Scientist: The target is a bacterial anti-sigma factor antagonist.

Target sequence: MRIESENRSKAVLVHVIGRMDAVTAPEFDQVCTKLIADGAKNLVVDLGQMEYISSAGLRSILAAGKAVKSRGGDLLLCNMKGMVKEIFEISGFLSIFPLYPTADEALSHV

Starting binder: SYRKFIKMLREILELAIRGEDEEEVRRRLKDLYKEMYGNDEDEEEVDALFEVVMTVARIMRRRRRRRRRGGGEEEEEQ

This is the structural model for those sequences.
Amino acid sequence: MRIESENRSKAVLVHVIGRMDAVTAPEFDQVCTKLIADGAKNLVVDLGQMEYISSAGLRSILAAGKAVKSRGGDLLLCNMKGMVKEIFEISGFLSIFPLYPTADEALSHV
Amino acid sequence: SYRKFIKMLREILELAIRGEDEEEVRRRLKDLYKEMYGNDEDEEEVDALFEVVMTVARIMRRRRRRRRRGGGEEEEEQ
């Protein structure tokens, strides 16, 4: 799994690439914790290159959303497709976190 | 199969939203893992999914209360 982040004016854009499971989810947790500690208020998580997500991965996304919300910000999702999108739909995540077709659209709503 | 996982998870989430007993939700999640992976001893993955399902269910139930007639907003759980 690879994580790439970039600062934007009102959010940090976080790209999660590959497989997010019990082995790799802690890396996502650490990245989000550091970004929030460094002052990120909103996170836009790009899942367009995510190939797989396990239960541990879902828990990590939820925890990041909770952490951002506790600071008055939001976690937004973008670029999700295929079976990953289906998992987020049935788990109820899309009722909790807004999903946009592109990163630019998600960023326009922060 | 992946389709079976999706169907079972949707059913379990619906039960949690309706307020089904937490022990029953956890039991069904263990059954889901046994069906999909051939064992139900991956306690960490079951615990992770249980935490997700219960948190999502709580949020969805809270939103249901907030939308009802624009009613009182007594609790903020997120």

Colleague: All the structures and outcomes here are model predictions rather than experimental results.

Scientist: How would Val56Gln, in the binder's third helix, change its predicted engagement with the target?

Colleague: It weakens engagement greatly. Val56 rests against the target's Gly92, Phe93 and Ile96, and with glutamine the model finds no reliable way to dock the binder. This nonpolar patch probably offers a buried amide too little to make up for the water it loses. The starting design remains the template.

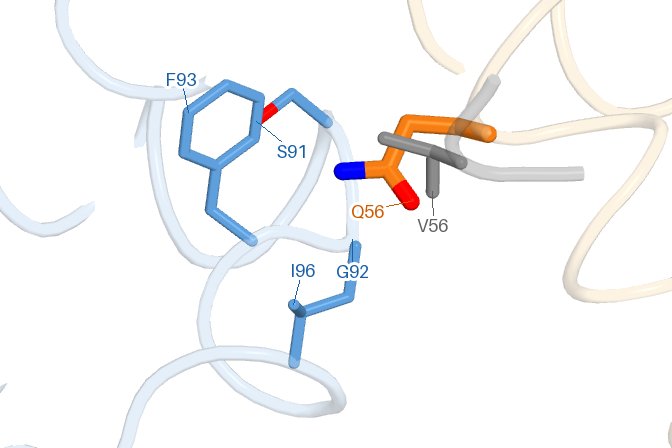
Val56Gln near the target's Ser91, Gly92, Phe93 and Ile96, with the old side chain gray, the new one orange and target residues blue. Only one of the repeated predictions is pictured each time, with dashes for its possible hydrogen bonds; the discussion ignores those that don't recur across predictions.

Scientist: Is Arg69Asn, farther along that helix, worth pursuing?

Colleague: Not for binding, which is predicted to stay about the same. Neither side chain makes lasting contact with the target, so the lost charge seems to matter little. The template keeps Arg69.

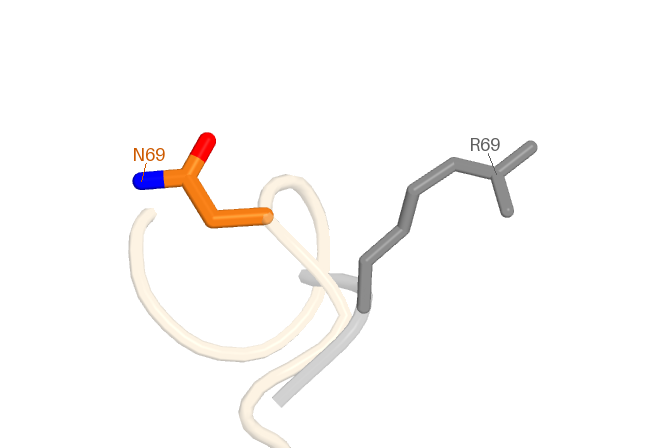
Arg69Asn, with the old binder laid onto the new pose and no target residue near enough to draw.

Scientist: What is the predicted consequence of Ile6Leu, in the first helix?

Colleague: Improvement. Ile6 lies against the target's Glu86 and Ile90, whereas Leu6 meets Ile87 and Ile90. Leucine branches farther from the backbone, which may help it reach the nonpolar Ile87, and it generally suits helices better. This variant becomes the template.

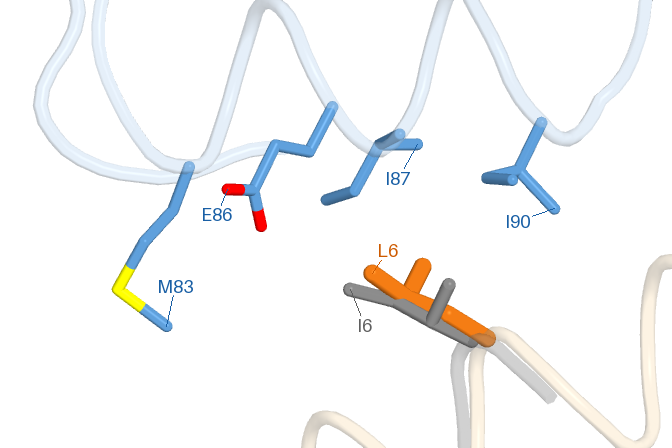
Ile6Leu beside the target's Met83, Glu86, Ile87 and Ile90.

Scientist: Is Met60Leu, in the third helix, likely to harm binding?

Colleague: No, it is likely beneficial. Met60 only grazes the target's Gly92 and Ser95, and Leu60 just brushes Ser95, so the contacts don't explain the gain. Perhaps the less flexible leucine steadies the binder at the edge of the interface. It joins Leu6 in the template.

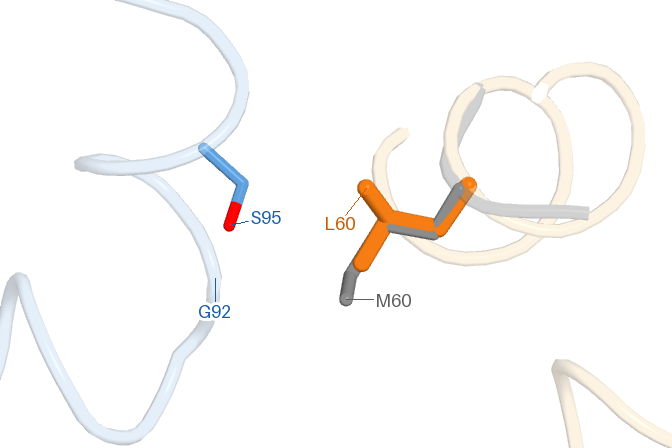
Met60Leu near the target's Gly92 and Ser95.

Scientist: Is the Glu51Met variant, also in the third helix, expected to bind worse?

Colleague: Yes, worse. Glu51 lies along the target's Arg59 and forms a salt bridge with it. Methionine keeps the packing but has no charge to pair, which is the likeliest cost. Elsewhere, the binder's Arg10 loses a hydrogen bond to the backbone of target Ile90. Its Tyr2 gains contact with Ile87 and its Tyr33 a hydrogen bond to Ser55, evidently without compensating. Glu51 stays.

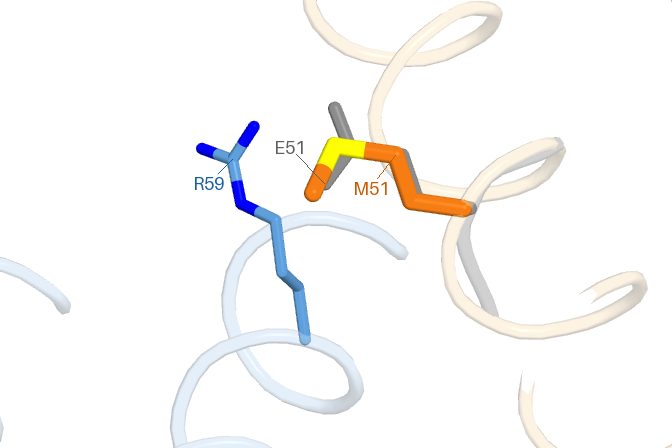
Glu51Met next to the target's Arg59.

Scientist: How would Val56Arg, in the same helix, change engagement?

Colleague: It sharply weakens predicted engagement. In the template, Val56 nestles among the target's Leu62, Gly92, Phe93 and Ile96, while the arginine variant has no trustworthy docked arrangement. Arginine and glutamine are both longer and more polar than valine, so I infer that this spot suits a compact, nonpolar side chain, though size and polarity can't be separated here. Val56 stays.

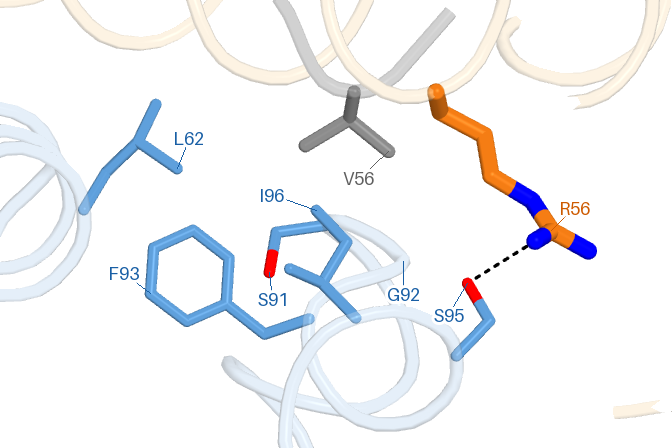
Val56Arg among the target's Leu62, Ser91, Gly92, Phe93, Ser95 and Ile96.

Scientist: Is Glu45Phe, early in the third helix, worth pursuing?

Colleague: No, it is predicted to bind far worse. Glu45 hydrogen-bonds to the target's Ser54 and Ser55, including the backbone of Ser55, where a target helix begins. A carboxylate suits such a place, with its hydroxyls and exposed backbone amides. A bulky phenyl ring cannot replace those bonds, which may be why the model can no longer place the binder with any certainty. The template keeps Glu45.

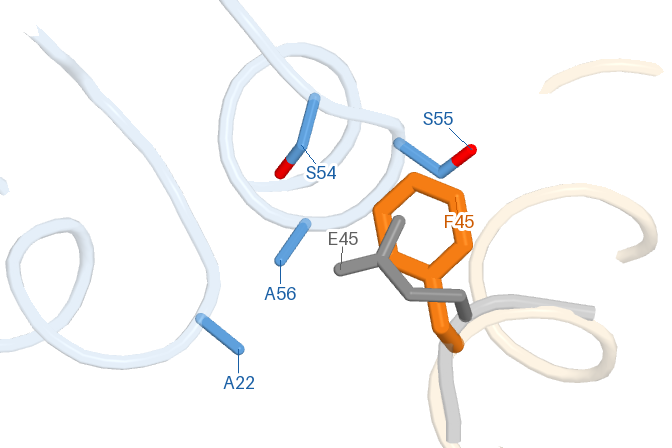
Glu45Phe laid onto the earlier design's pose, with the target's Ala22, Ser54, Ser55 and Ala56.

Scientist: Give me a verdict on the predicted effect of Glu41Val, in the loop before the third helix.

Colleague: Improvement. Neither residue holds a contact with the target, so the effect is presumably indirect. The binder's Leu9 gains contact with target Ser91, while its Arg10 loses the hydrogen bond to the Ile90 backbone and its Glu45 loses the one to Ser54. Those changes don't clearly account for the result. The template now carries Val41 along with Leu6 and Leu60.

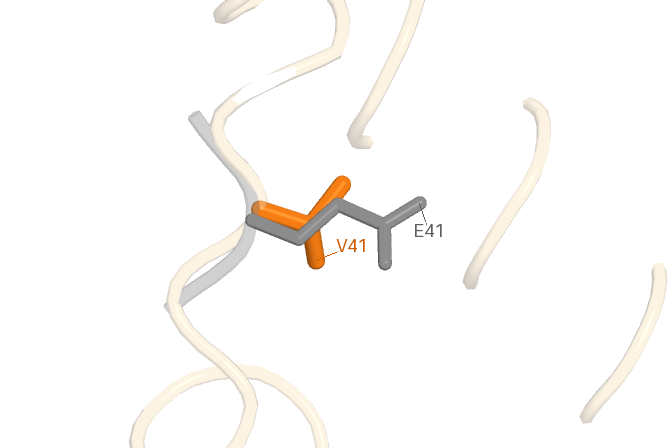
Glu41Val, with no target residue close enough to show.

Scientist: Is Glu77Asp, in the binder's tail, likely to be harmful?

Colleague: No, it is likely neutral for binding. This replacement shortens the side chain and keeps its charge, and neither version settles against the target. The template is unchanged.

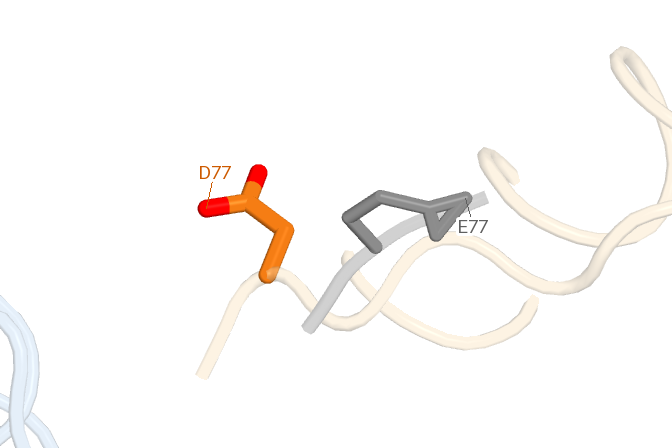
Glu77Asp, with the old binder overlaid on the new pose and no target residue within drawing range.

Scientist: Is Leu13Phe, in the first helix, going to bind worse?

Colleague: No, about equally, by the prediction. Leu13 touches the target's Ser91, and the larger ring reaches Gly92 as well, while the binder's Leu60 moves against Ser95. There seems to be room for an aromatic group, but the added contact with such small residues brings no clear benefit. Leu13 stays.

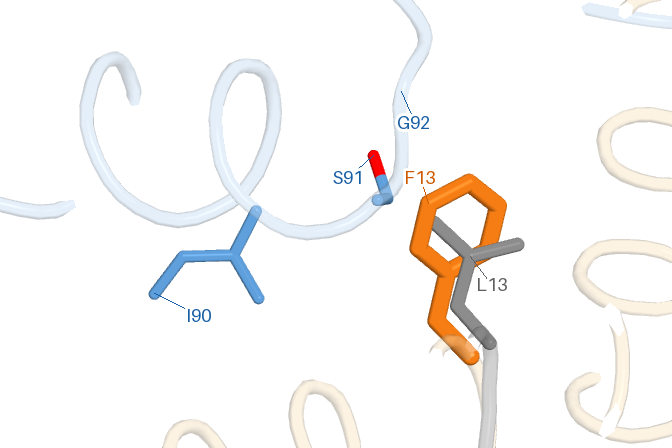
Leu13Phe beside the target's Ile90, Ser91 and Gly92.

Scientist: What would Glu76Asp, in the tail, do to engagement?

Colleague: It leaves predicted engagement essentially unchanged. Neither acid has a stable partner on the target. The binder's Gln78 does come to rest on target Ile96, but a contact from a presumably mobile chain end may count for little. The template keeps Glu76.

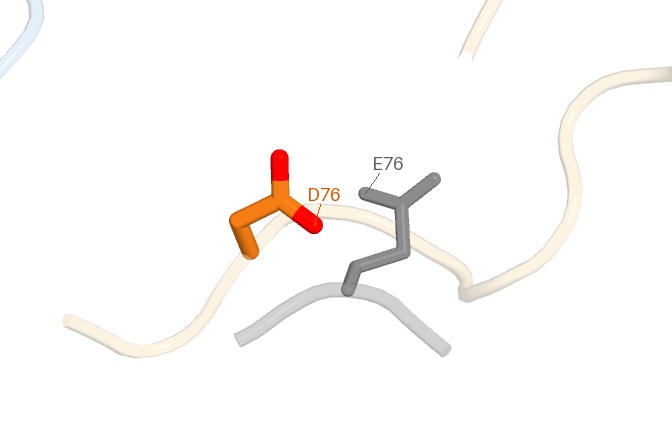
Glu76Asp, with the old binder laid onto the new pose and no target residue nearby to draw.

Scientist: Is Phe5Lys, in the first helix, one to pursue?

Colleague: No, it is expected to bind worse. Phe5 only skims the target's Ser55 and Ile87. Lys5 forms a salt bridge with Glu86 and leans on Ile90, but the binder shifts position. Its Leu6 loses Glu86 and Ile87, and its Tyr2 leaves Met83 for Glu86 and Glu89, hydrogen-bonding to the latter. The new polar contacts apparently don't repay the lost nonpolar packing, and the ring may also support the binder's own fold. Phe5 stays.

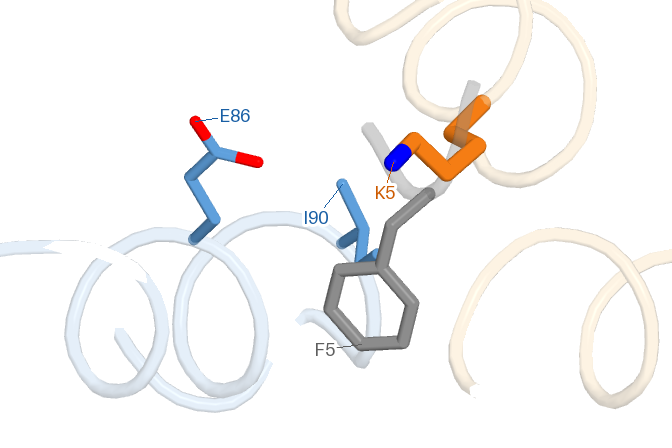
Phe5Lys with the target's Glu86 and Ile90, the old binder laid onto the new pose.

Scientist: How would you sum up the prediction for Glu45Asn, in the third helix?

Colleague: Decline, and a steep one. Glu45 hydrogen-bonds to both the side chain and the backbone of target Ser55, whereas Asn45 is left with only a main-chain hydrogen bond to that serine. The binder's Leu9 also loses Ser91. Since both phenylalanine and asparagine fare so badly, polarity alone seems insufficient, and the site probably needs glutamate's reach, its charge or both. Glu45 stays.

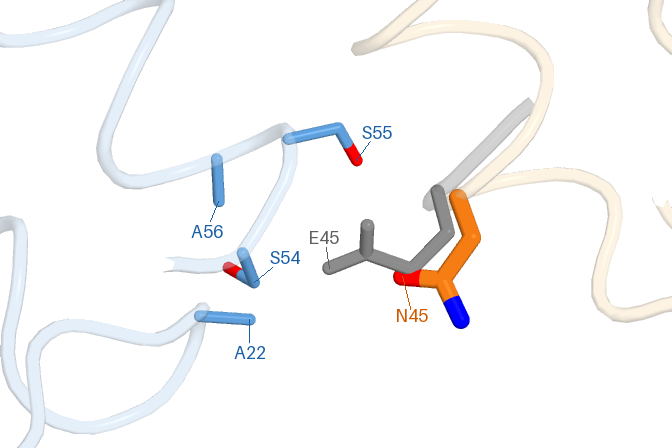
Glu45Asn near the target's Ala22, Ser54, Ser55 and Ala56.

Scientist: Is Arg10Leu, in the first helix, likely to hurt binding?

Colleague: Yes, it is likely harmful. Both side chains lie against the target's Ile90, so that contact doesn't explain it. Nearby, the binder's Leu6 loses Glu86 and its Leu9 loses Ser91, although its Tyr2 and Tyr33 gain hydrogen bonds to Glu86 and Ser55 respectively. The first helix may sit less well without arginine, but that is tentative. The template keeps Arg10.

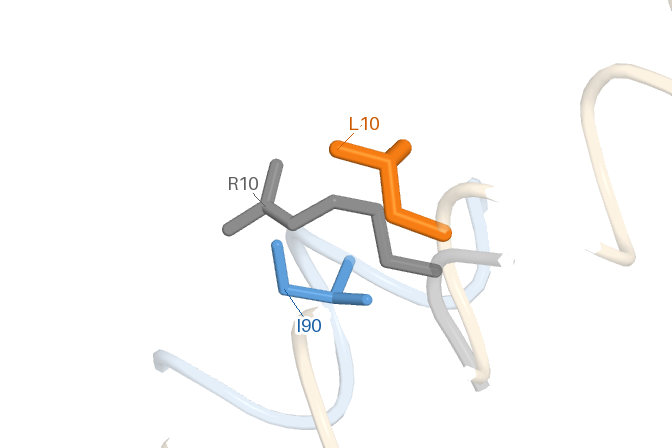
Arg10Leu against the target's Ile90.

Scientist: Is the neighboring Leu9Phe expected to bind worse?

Colleague: No, about equally. Leu9 contacts the target's Ile90 and Ser91, while Phe9 keeps Ser91 and swaps Ile90 for Leu58. The binder's Glu45 also loses its bond to the Ser55 backbone. Trading one nonpolar partner for another seems to leave the balance roughly even, and Leu9 stays.

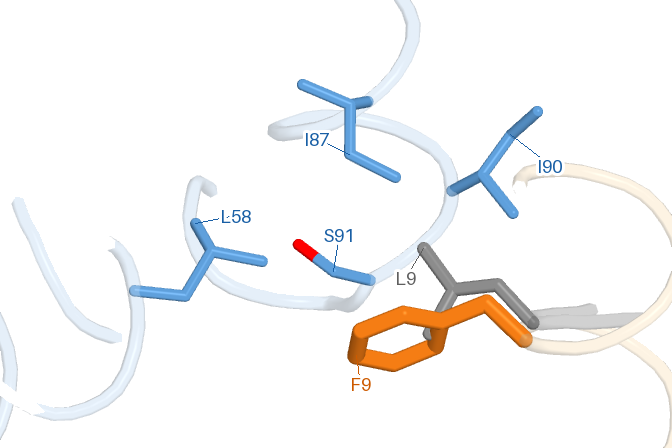
Leu9Phe among the target's Leu58, Ile87, Ile90 and Ser91.

Scientist: How would Glu51Asp, in the third helix, change engagement?

Colleague: It leaves engagement about the same in the prediction. Though shorter, aspartate preserves both the packing and the salt bridge with target Arg59. The binder's Arg10 and Tyr33 gain hydrogen bonds to the Ile90 backbone and Ser55 respectively, and its Leu9 loses Ser91. Set beside methionine, this suggests that charge matters more than length here. The template keeps Glu51.

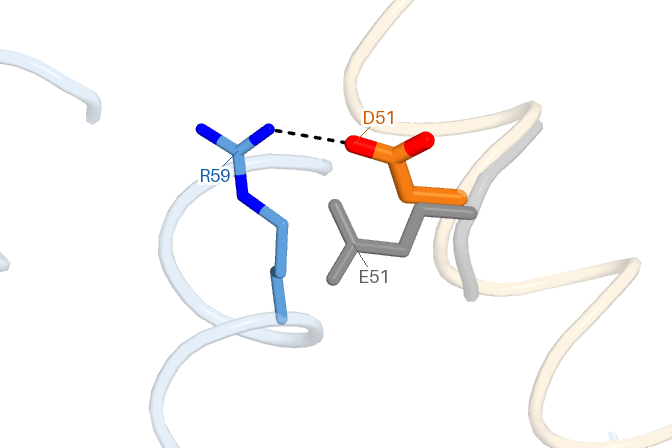
Glu51Asp next to the target's Arg59.

Scientist: Which design comes out best overall?

Colleague: The template carrying Ile6Leu, Met60Leu and Glu41Val. It is predicted to bind far better than the starting design, and its interface is modelled with confidence.

Final binder: SYRKFLKMLREILELAIRGEDEEEVRRRLKDLYKEMYGNDVDEEEVDALFEVVMTVARILRRRRRRRRRGGGEEEEEQ

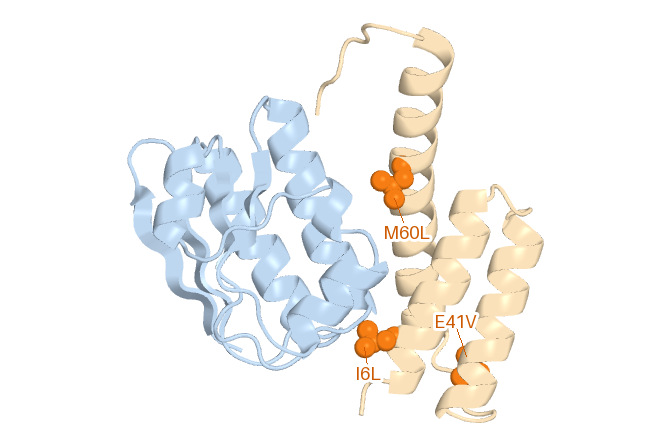
The whole final complex, with the target pale blue, the binder pale orange and the side chains that differ from the start as orange spheres.

Scientist: So what does this target want from a binder?

Colleague: The predictions favor nonpolar packing from the first and third helices, flanked by well-placed acids. In the third helix, a compact hydrophobic residue at binder position 56 fits against the target's Gly92, Phe93 and Ile96. The binder's Val52, Thr55 and Ile59 extend that cover over Leu58, Leu62 and Ile96, though no step tests them. Position 45 favors glutamate, hydrogen-bonded to target Ser55, and position 51 takes either acid to pair with Arg59.

In the first helix, leucine is preferred at position 6, against the target's Ile87 and Ile90. Positions 9 and 13, by target Ser91, accept leucine or phenylalanine, while Phe5 and Arg10 are worth keeping. Leu60 and Val41 help for reasons the contacts leave open, and the replacements tried toward the tail make little difference.

The predictions argue against long polar side chains at position 56, against losing the acid at 45 or 51, and against gaining a salt bridge at the expense of established packing.